# Reading a helical minibinder against an IrrE-like domain

## The starting design and how it sits

The target is an IrrE N-terminal-like domain-containing protein from Bradyrhizobium, and the sequence used here may be only one domain of it. The binder is a minibinder of 78 residues, built mainly from helices. Both chains are numbered sequentially, so the same number can occur in each, and every residue below is assigned to its chain.

Every structure and every change in binding described here is the output of a computational model; none of it has been observed in an experiment.

Target sequence: MNELEEAREQAGALVKRLGLKAPPVPVDRLAKVLGVRIEYTPFDDELSGMAFIRDGKPVIGVNSNHHPNRQRFTIAHELAHVVLHRAKLEATVLIDKGRNFIPRDSISAEGIDPLEKQANAFASELLMPERLVRQVLAESSRDIQDDDYLIGMANRFRVSLAALQFRLGRL

Starting binder sequence: MEEKYKFLLPKSYRGVVLFYVIAFYVEEGGSITEEEKEEFRKVQSKDKEKFDKFLERLLKDPKGKKIIEELVEKLKKQ

In the modelled complex, helix 1 of the binder lies along a group of target strands. Its Phe19 sits among target Glu39, Phe43, Met50, Phe52 and Gly61, while Val16 reaches target Met50 and Ile95. Further along, binder Phe24 covers target Phe52, Arg54 and Val59, and Tyr20 also rests on Phe52.

Charge frames this greasy strip. Binder Glu27 pairs with target Arg37, and binder Glu28 and Glu70 both pair with target Arg54. Helix 2 touches the loop at target Pro42 and Phe43 through Arg41 and Gln44. Helix 4 brings Lys74 to the backbone of target Ile53, but it also places Lys66 near Arg54, where two positive charges face each other.

## The polar edge: Ala23 and Arg41

Against the parent, glutamine in place of Ala23 likely ties on binding. The parent stays as it is. Ala23 is on helix 1, and its backbone hydrogen-bonds to target Arg37. Gln23 reaches the same arginine with its side chain instead. Elsewhere, binder Lys74 gains a hydrogen bond to the backbone of target Glu90, while binder Arg41 loses its contact with target Pro42. A plausible reading is that one polar link to Arg37 simply stands in for another.

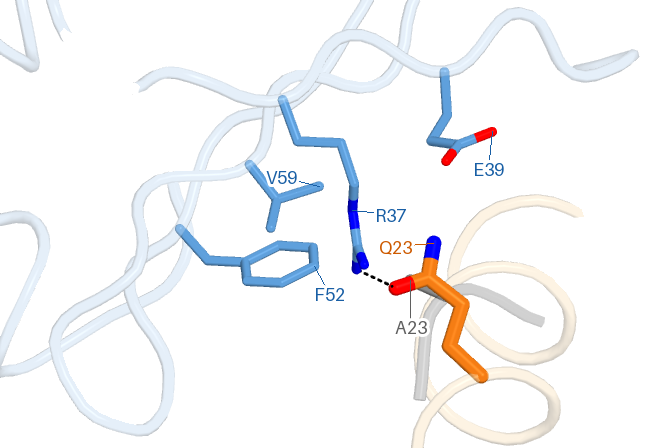
Close-up of glutamine (orange) in place of Ala23 (gray), with target residues Arg37, Glu39, Phe52 and Val59 in blue. These views use one predicted model apiece and draw its polar contacts as dashes; the discussion ignores those that don't recur across predictions.

What happens to predicted binding with lysine in place of Arg41 is that it stays put, and the parent is kept. This helix 2 residue lies against target Pro42 in the parent; Lys41 makes only marginal contact there. Both side chains are long and positively charged, and proline offers neither of them a charge to pair with, which may be why the exchange matters so little.

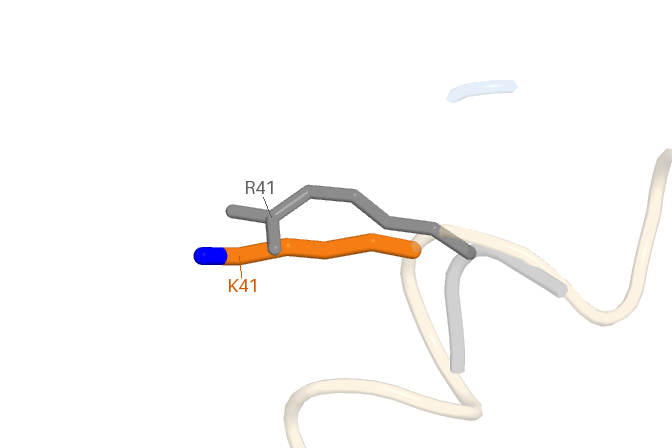
Close-up of lysine in place of Arg41, with the old binder laid onto the new pose; no target residue is close enough to be drawn.

## The Phe19 site and the surroundings of Arg54

Versus the parent, the candidate with lysine in place of Phe19 is predicted to bind worse, so it is set aside. Phe19 is the most connected residue of helix 1, touching target Glu39, Phe43, Met50, Phe52 and Gly61. The model cannot place Lys19 reliably, so its new contacts are unknown. The likely problem is polarity: a charged side chain is a poor replacement for an aromatic ring among neighbors such as Phe43, Met50 and Phe52.

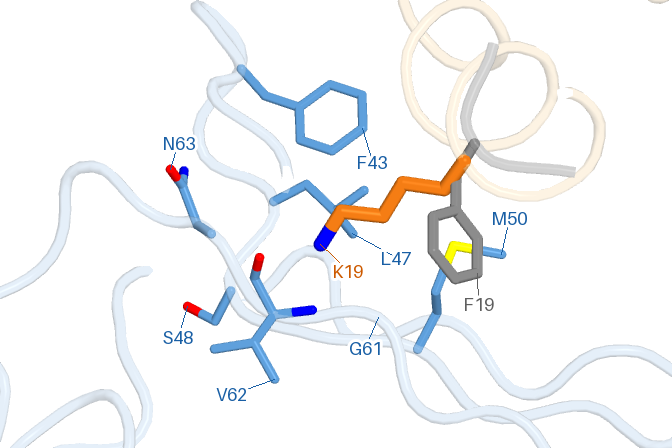
Close-up of lysine in place of Phe19, with target residues Phe43, Leu47, Ser48, Met50, Gly61, Val62 and Asn63 drawn.

For the candidate with histidine in place of Lys66, binding to the target probably persists unchanged, and the parent remains. Lys66, on helix 4, sits close to target Arg54, like charge near like charge. His66 only grazes that arginine. Nearby, binder Glu70 now also rests against Arg54, while binder Arg41 lets go of target Pro42. Histidine usually carries less positive charge than lysine, so some repulsion may ease, but the new side chain adds little contact of its own.

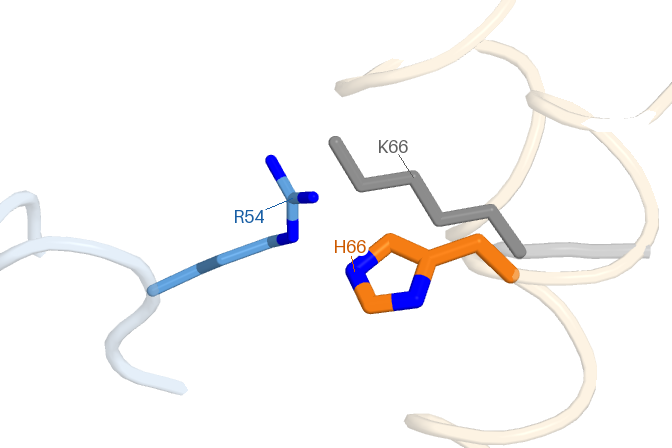
Close-up of histidine in place of Lys66, with target residue Arg54 drawn.

## The start of helix 1 and its helix 2 neighbors

Predicted binding after a triple mutation, leucine in place of Val16, valine in place of Phe40 and histidine in place of Ser45, is weaker. The parent is not replaced. Val16 touches target Met50 and Ile95 from helix 1. On helix 2, Phe40 has no lasting contact with the target and Ser45 only brushes target Asp44. None of the three new side chains is placed with confidence, so the contacts do not explain the loss, and nothing here separates one mutation's share from another's.

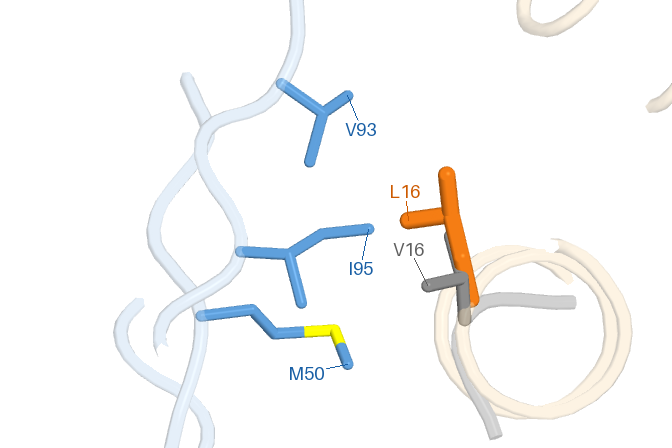
Close-up of leucine in place of Val16, with target residues Met50, Val93 and Ile95 drawn.

Against the parent, methionine in place of Phe19 together with leucine in place of Phe40 likely ties on binding; the parent carries on. Met19 keeps Phe19's contacts with target Phe43, Met50, Phe52 and Gly61, and exchanges Glu39 for Thr41. Position 40 has no steady target contact before or after. Binder Ala23 gains a contact with target Phe52, and binder Gln44 loses its hydrogen bond to the backbone of target Pro42. Methionine is large and nonpolar, which probably lets it fill much of the space that phenylalanine held.

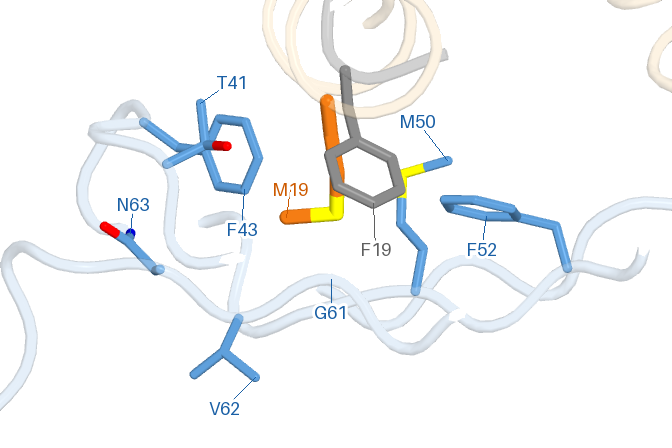
Close-up of methionine in place of Phe19, with target residues Thr41, Phe43, Met50, Phe52, Gly61, Val62 and Asn63 drawn.

What happens to predicted binding with glutamine in place of Gly15 is that it goes up, and this candidate becomes the new parent. Gly15 sits near the start of helix 1 and, having no side chain, scarcely meets target Phe43 and Met50. Gln15 lies against target Phe43, Asp44 and Leu47, and its side chain hydrogen-bonds to both the backbone and the side chain of Asp44. Binder Glu27 also gains a salt bridge with target Lys57, and Lys74 a hydrogen bond to the backbone of Glu90, although Val16 loses Met50. Because this is a single mutation, the gain belongs to it. The likely reason is that a polar side chain now reaches a polar, acidic loop that glycine left unused.

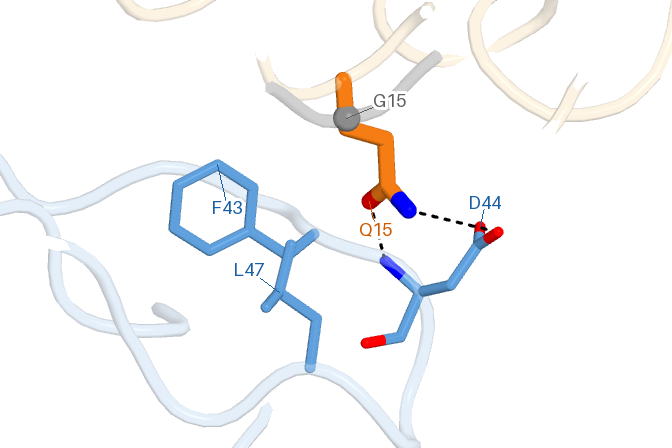
Close-up of glutamine in place of Gly15, with target residues Phe43, Asp44 and Leu47 drawn.

Versus the parent, the candidate with lysine in place of Ser12 and threonine in place of Ala23 is predicted to bind better, and it takes over as parent. The contacts give no clear reason. Position 12 has no steady contact with the target in either version. At position 23 the backbone hydrogen bond to target Arg37 disappears, and Thr23 makes only a faint contact with that arginine. Around them, Val16 recovers target Met50 and Phe19 adds Thr41 but drops Ile60; Glu28 loses its packing against Arg54, and Arg41 again loses Pro42. The two mutations arrive together, so neither can claim the gain.

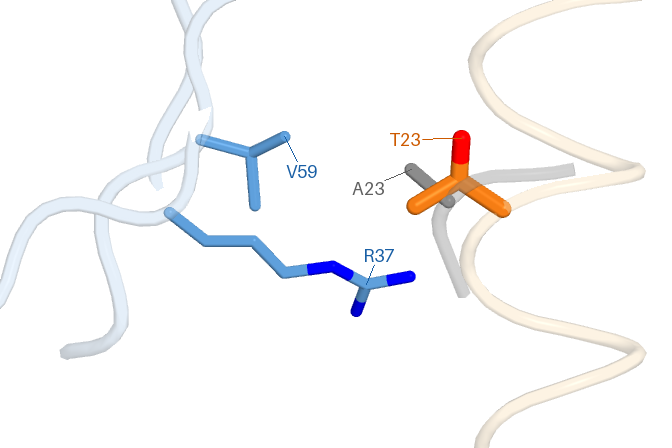
Close-up of threonine in place of Ala23, with target residues Arg37 and Val59 drawn.

## Helix 4 and the middle of helix 1

For the candidate with tyrosine in place of Lys74, binding to the target probably deteriorates, and the parent holds its place. In the parent, the Lys74 side chain hydrogen-bonds to the backbones of target Ile53 and Glu90 and lies against Thr92 and Val93. Tyr74 keeps the link to Ile53, touches Ala91 and Thr92, and retains a hydrogen bond from its own backbone to Thr92, but Glu90 and Val93 are lost. Binder Gln78 picks up Thr92. One inference is that the long, positively charged lysine suits this polar edge better than an aromatic ring does.

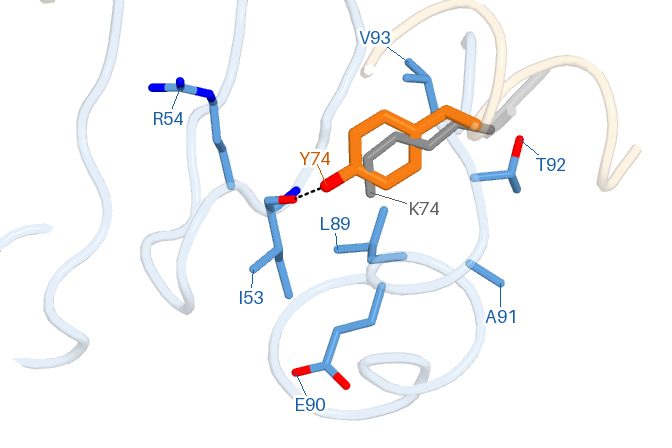
Close-up of tyrosine in place of Lys74, with target residues Ile53, Arg54, Leu89, Glu90, Ala91, Thr92 and Val93 drawn.

Predicted binding after tyrosine in place of Thr23 and tyrosine in place of Glu70 is far weaker, and the parent is retained. Thr23 has only its faint contact with target Arg37, but Glu70 holds a salt bridge with target Arg54. Neither tyrosine receives a reliable position. Tyrosine lacks glutamate's negative charge, so the loss of that salt bridge probably contributes, though bulk at position 23 may matter too, and the pair cannot be separated.

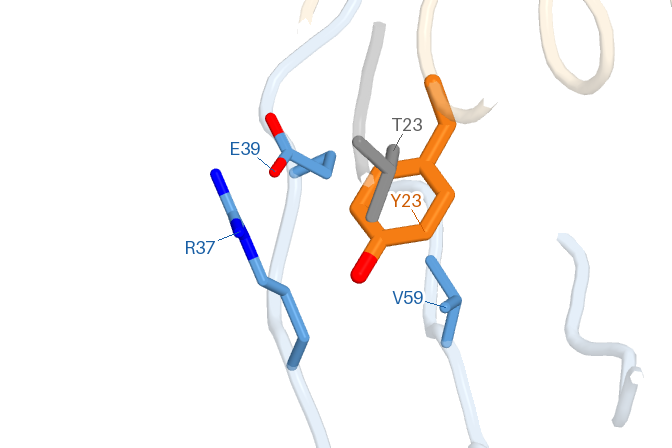
Close-up of tyrosine in place of Thr23, with target residues Arg37, Glu39 and Val59 drawn.

Against the parent, tyrosine in place of Ser45 together with tryptophan in place of Lys66 likely loses on binding. The parent does not change. Tyr45 has no lasting contact with the target, where Ser45 had a marginal one with Asp44. Trp66 now lies on target Arg54, Glu70 also packs there, and Phe19 regains Ile60. These contacts look favorable, so they do not explain the decline, and either mutation could be responsible.

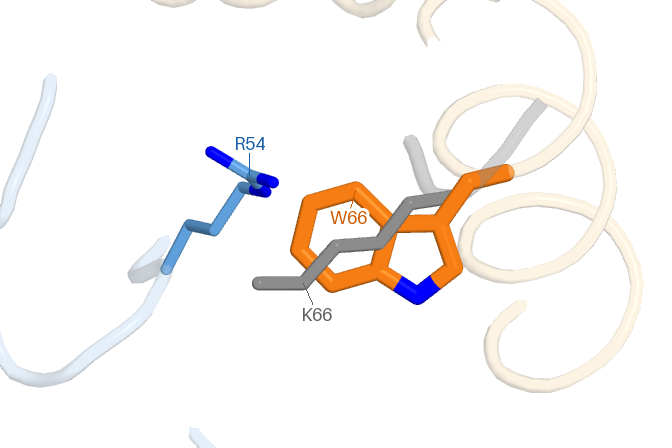
Close-up of tryptophan in place of Lys66, with target residue Arg54 drawn.

## Where helices 1 and 2 meet the target's loop

What happens to predicted binding with asparagine in place of Phe24, lysine in place of Glu34 and isoleucine in place of Arg41 is that it goes up. This candidate is the new parent. Asn24 still touches target Phe52 and Arg54 but gives up Val59. Position 34 has no steady target contact in either version. Ile41, by contrast, lies against target Thr41 and Phe43, where Arg41 had no lasting contact in the parent. Binder Thr23 gains Phe52, Lys37 forms a salt bridge with target Glu39, and Glu38 reaches Pro42; Gln15 loses Leu47. A nonpolar side chain beside Phe43 is a sensible source of some of the gain, but the three mutations are never tested apart.

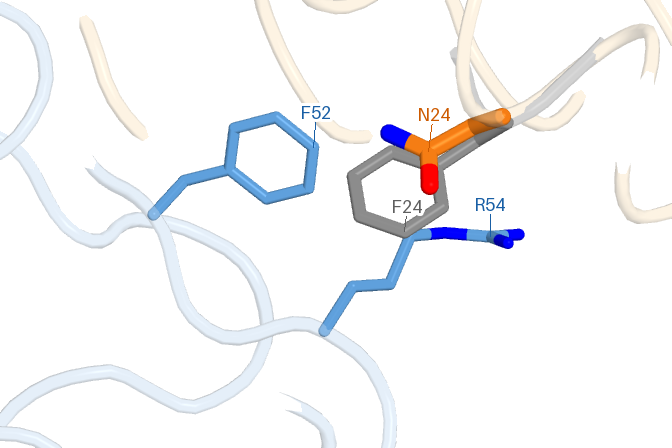
Close-up of asparagine in place of Phe24, with the old binder laid onto the new pose and target residues Phe52 and Arg54 drawn.

## The C-terminal end and the outlying helix positions

Versus the parent, the candidate with isoleucine in place of Gln78 is predicted to bind better, and it becomes the parent. Residue 78 is at the very end of the binder, in a loop. Neither Gln78 nor Ile78 makes a steady contact with the target in these models, so the gain belongs to this mutation but its cause is not visible.

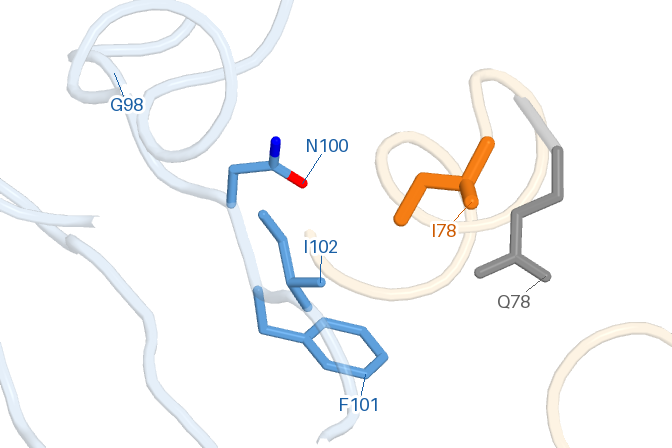
Close-up of isoleucine in place of Gln78, with target residues Gly98, Asn100, Phe101 and Ile102 drawn.

For the candidate with lysine in place of the binder's Glu39, binding to the target probably persists unchanged, and the parent stays. This helix 2 residue has no steady target contact, and neither does its replacement. Even a full reversal of charge seems to matter little at this distance.

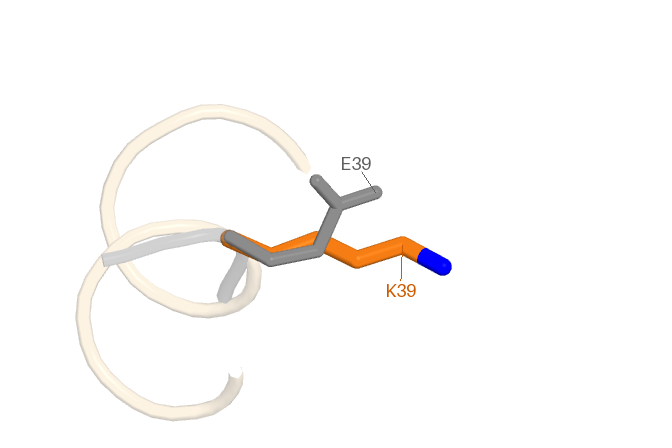
Close-up of lysine in place of binder Glu39; no target residue is close enough to be drawn.

Predicted binding after aspartate in place of Glu69 is weaker, so the parent is kept. The mutation preserves the negative charge and shortens the side chain. Position 69, on helix 4, has no lasting target contact with either residue, so the interface offers no explanation.

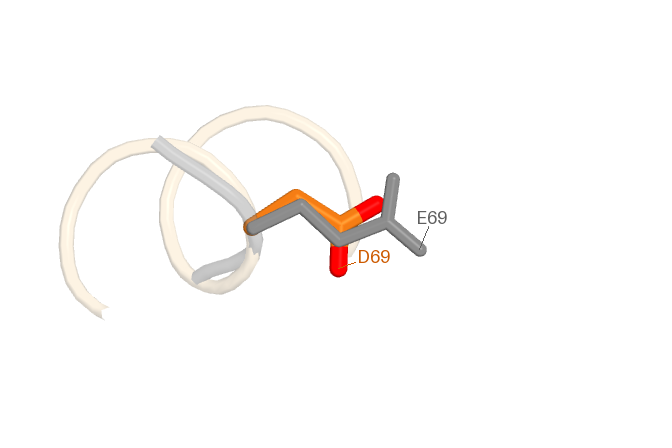
Close-up of aspartate in place of binder Glu69; no target residue is close enough to be drawn.

## The final design

The overall best is the candidate that brought in Ile78. It carries Lys12, Gln15, Thr23, Asn24, Lys34, Ile41 and Ile78, and its predicted binding is far stronger than that of the starting design.

Final binder sequence: MEEKYKFLLPKKYRQVVLFYVITNYVEEGGSITKEEKEEFIKVQSKDKEKFDKFLERLLKDPKGKKIIEELVEKLKKI

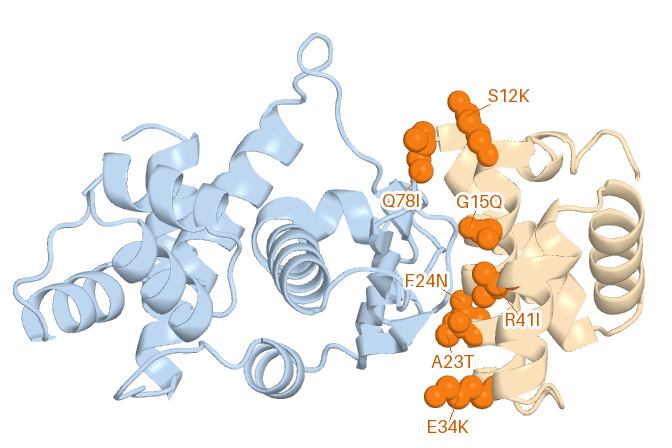
The whole final complex, with the target in pale blue, the binder in pale orange and the side chains that differ from the start as orange spheres.

## What this target wants from a binder

The predictions favor a large, nonpolar side chain at position 19, facing target Phe43, Met50, Phe52 and Gly61. Phenylalanine serves, methionine holds level when paired with a change at position 40, and lysine is to be avoided. Position 15 favors a polar side chain long enough to reach target Asp44, as glutamine does.

Around the greasy center, charge should complement the target. In the final model, binder Glu27 pairs with target Arg37 and Lys57, and Glu28 and Glu70 pair with Arg54. Keeping Glu70 looks prudent, although its replacement was tried only alongside a change at position 23. Lysine is preferred over tyrosine at position 74. At position 66, histidine is tolerated, while tryptophan appears only in a losing pair.

Position 23 accepts alanine or glutamine equally, and threonine belongs to a winning pair; tyrosine there is suspect. At position 41, arginine and lysine are interchangeable, and isoleucine, which can meet target Phe43, comes with a favorable trio. That trio also shows that asparagine can be accommodated at position 24.

Finally, contacts are an incomplete guide. Isoleucine at position 78 helps and aspartate at position 69 hurts, both without a steady contact to account for it. Such positions deserve testing one mutation at a time, and all of these preferences remain predictions until binding is measured.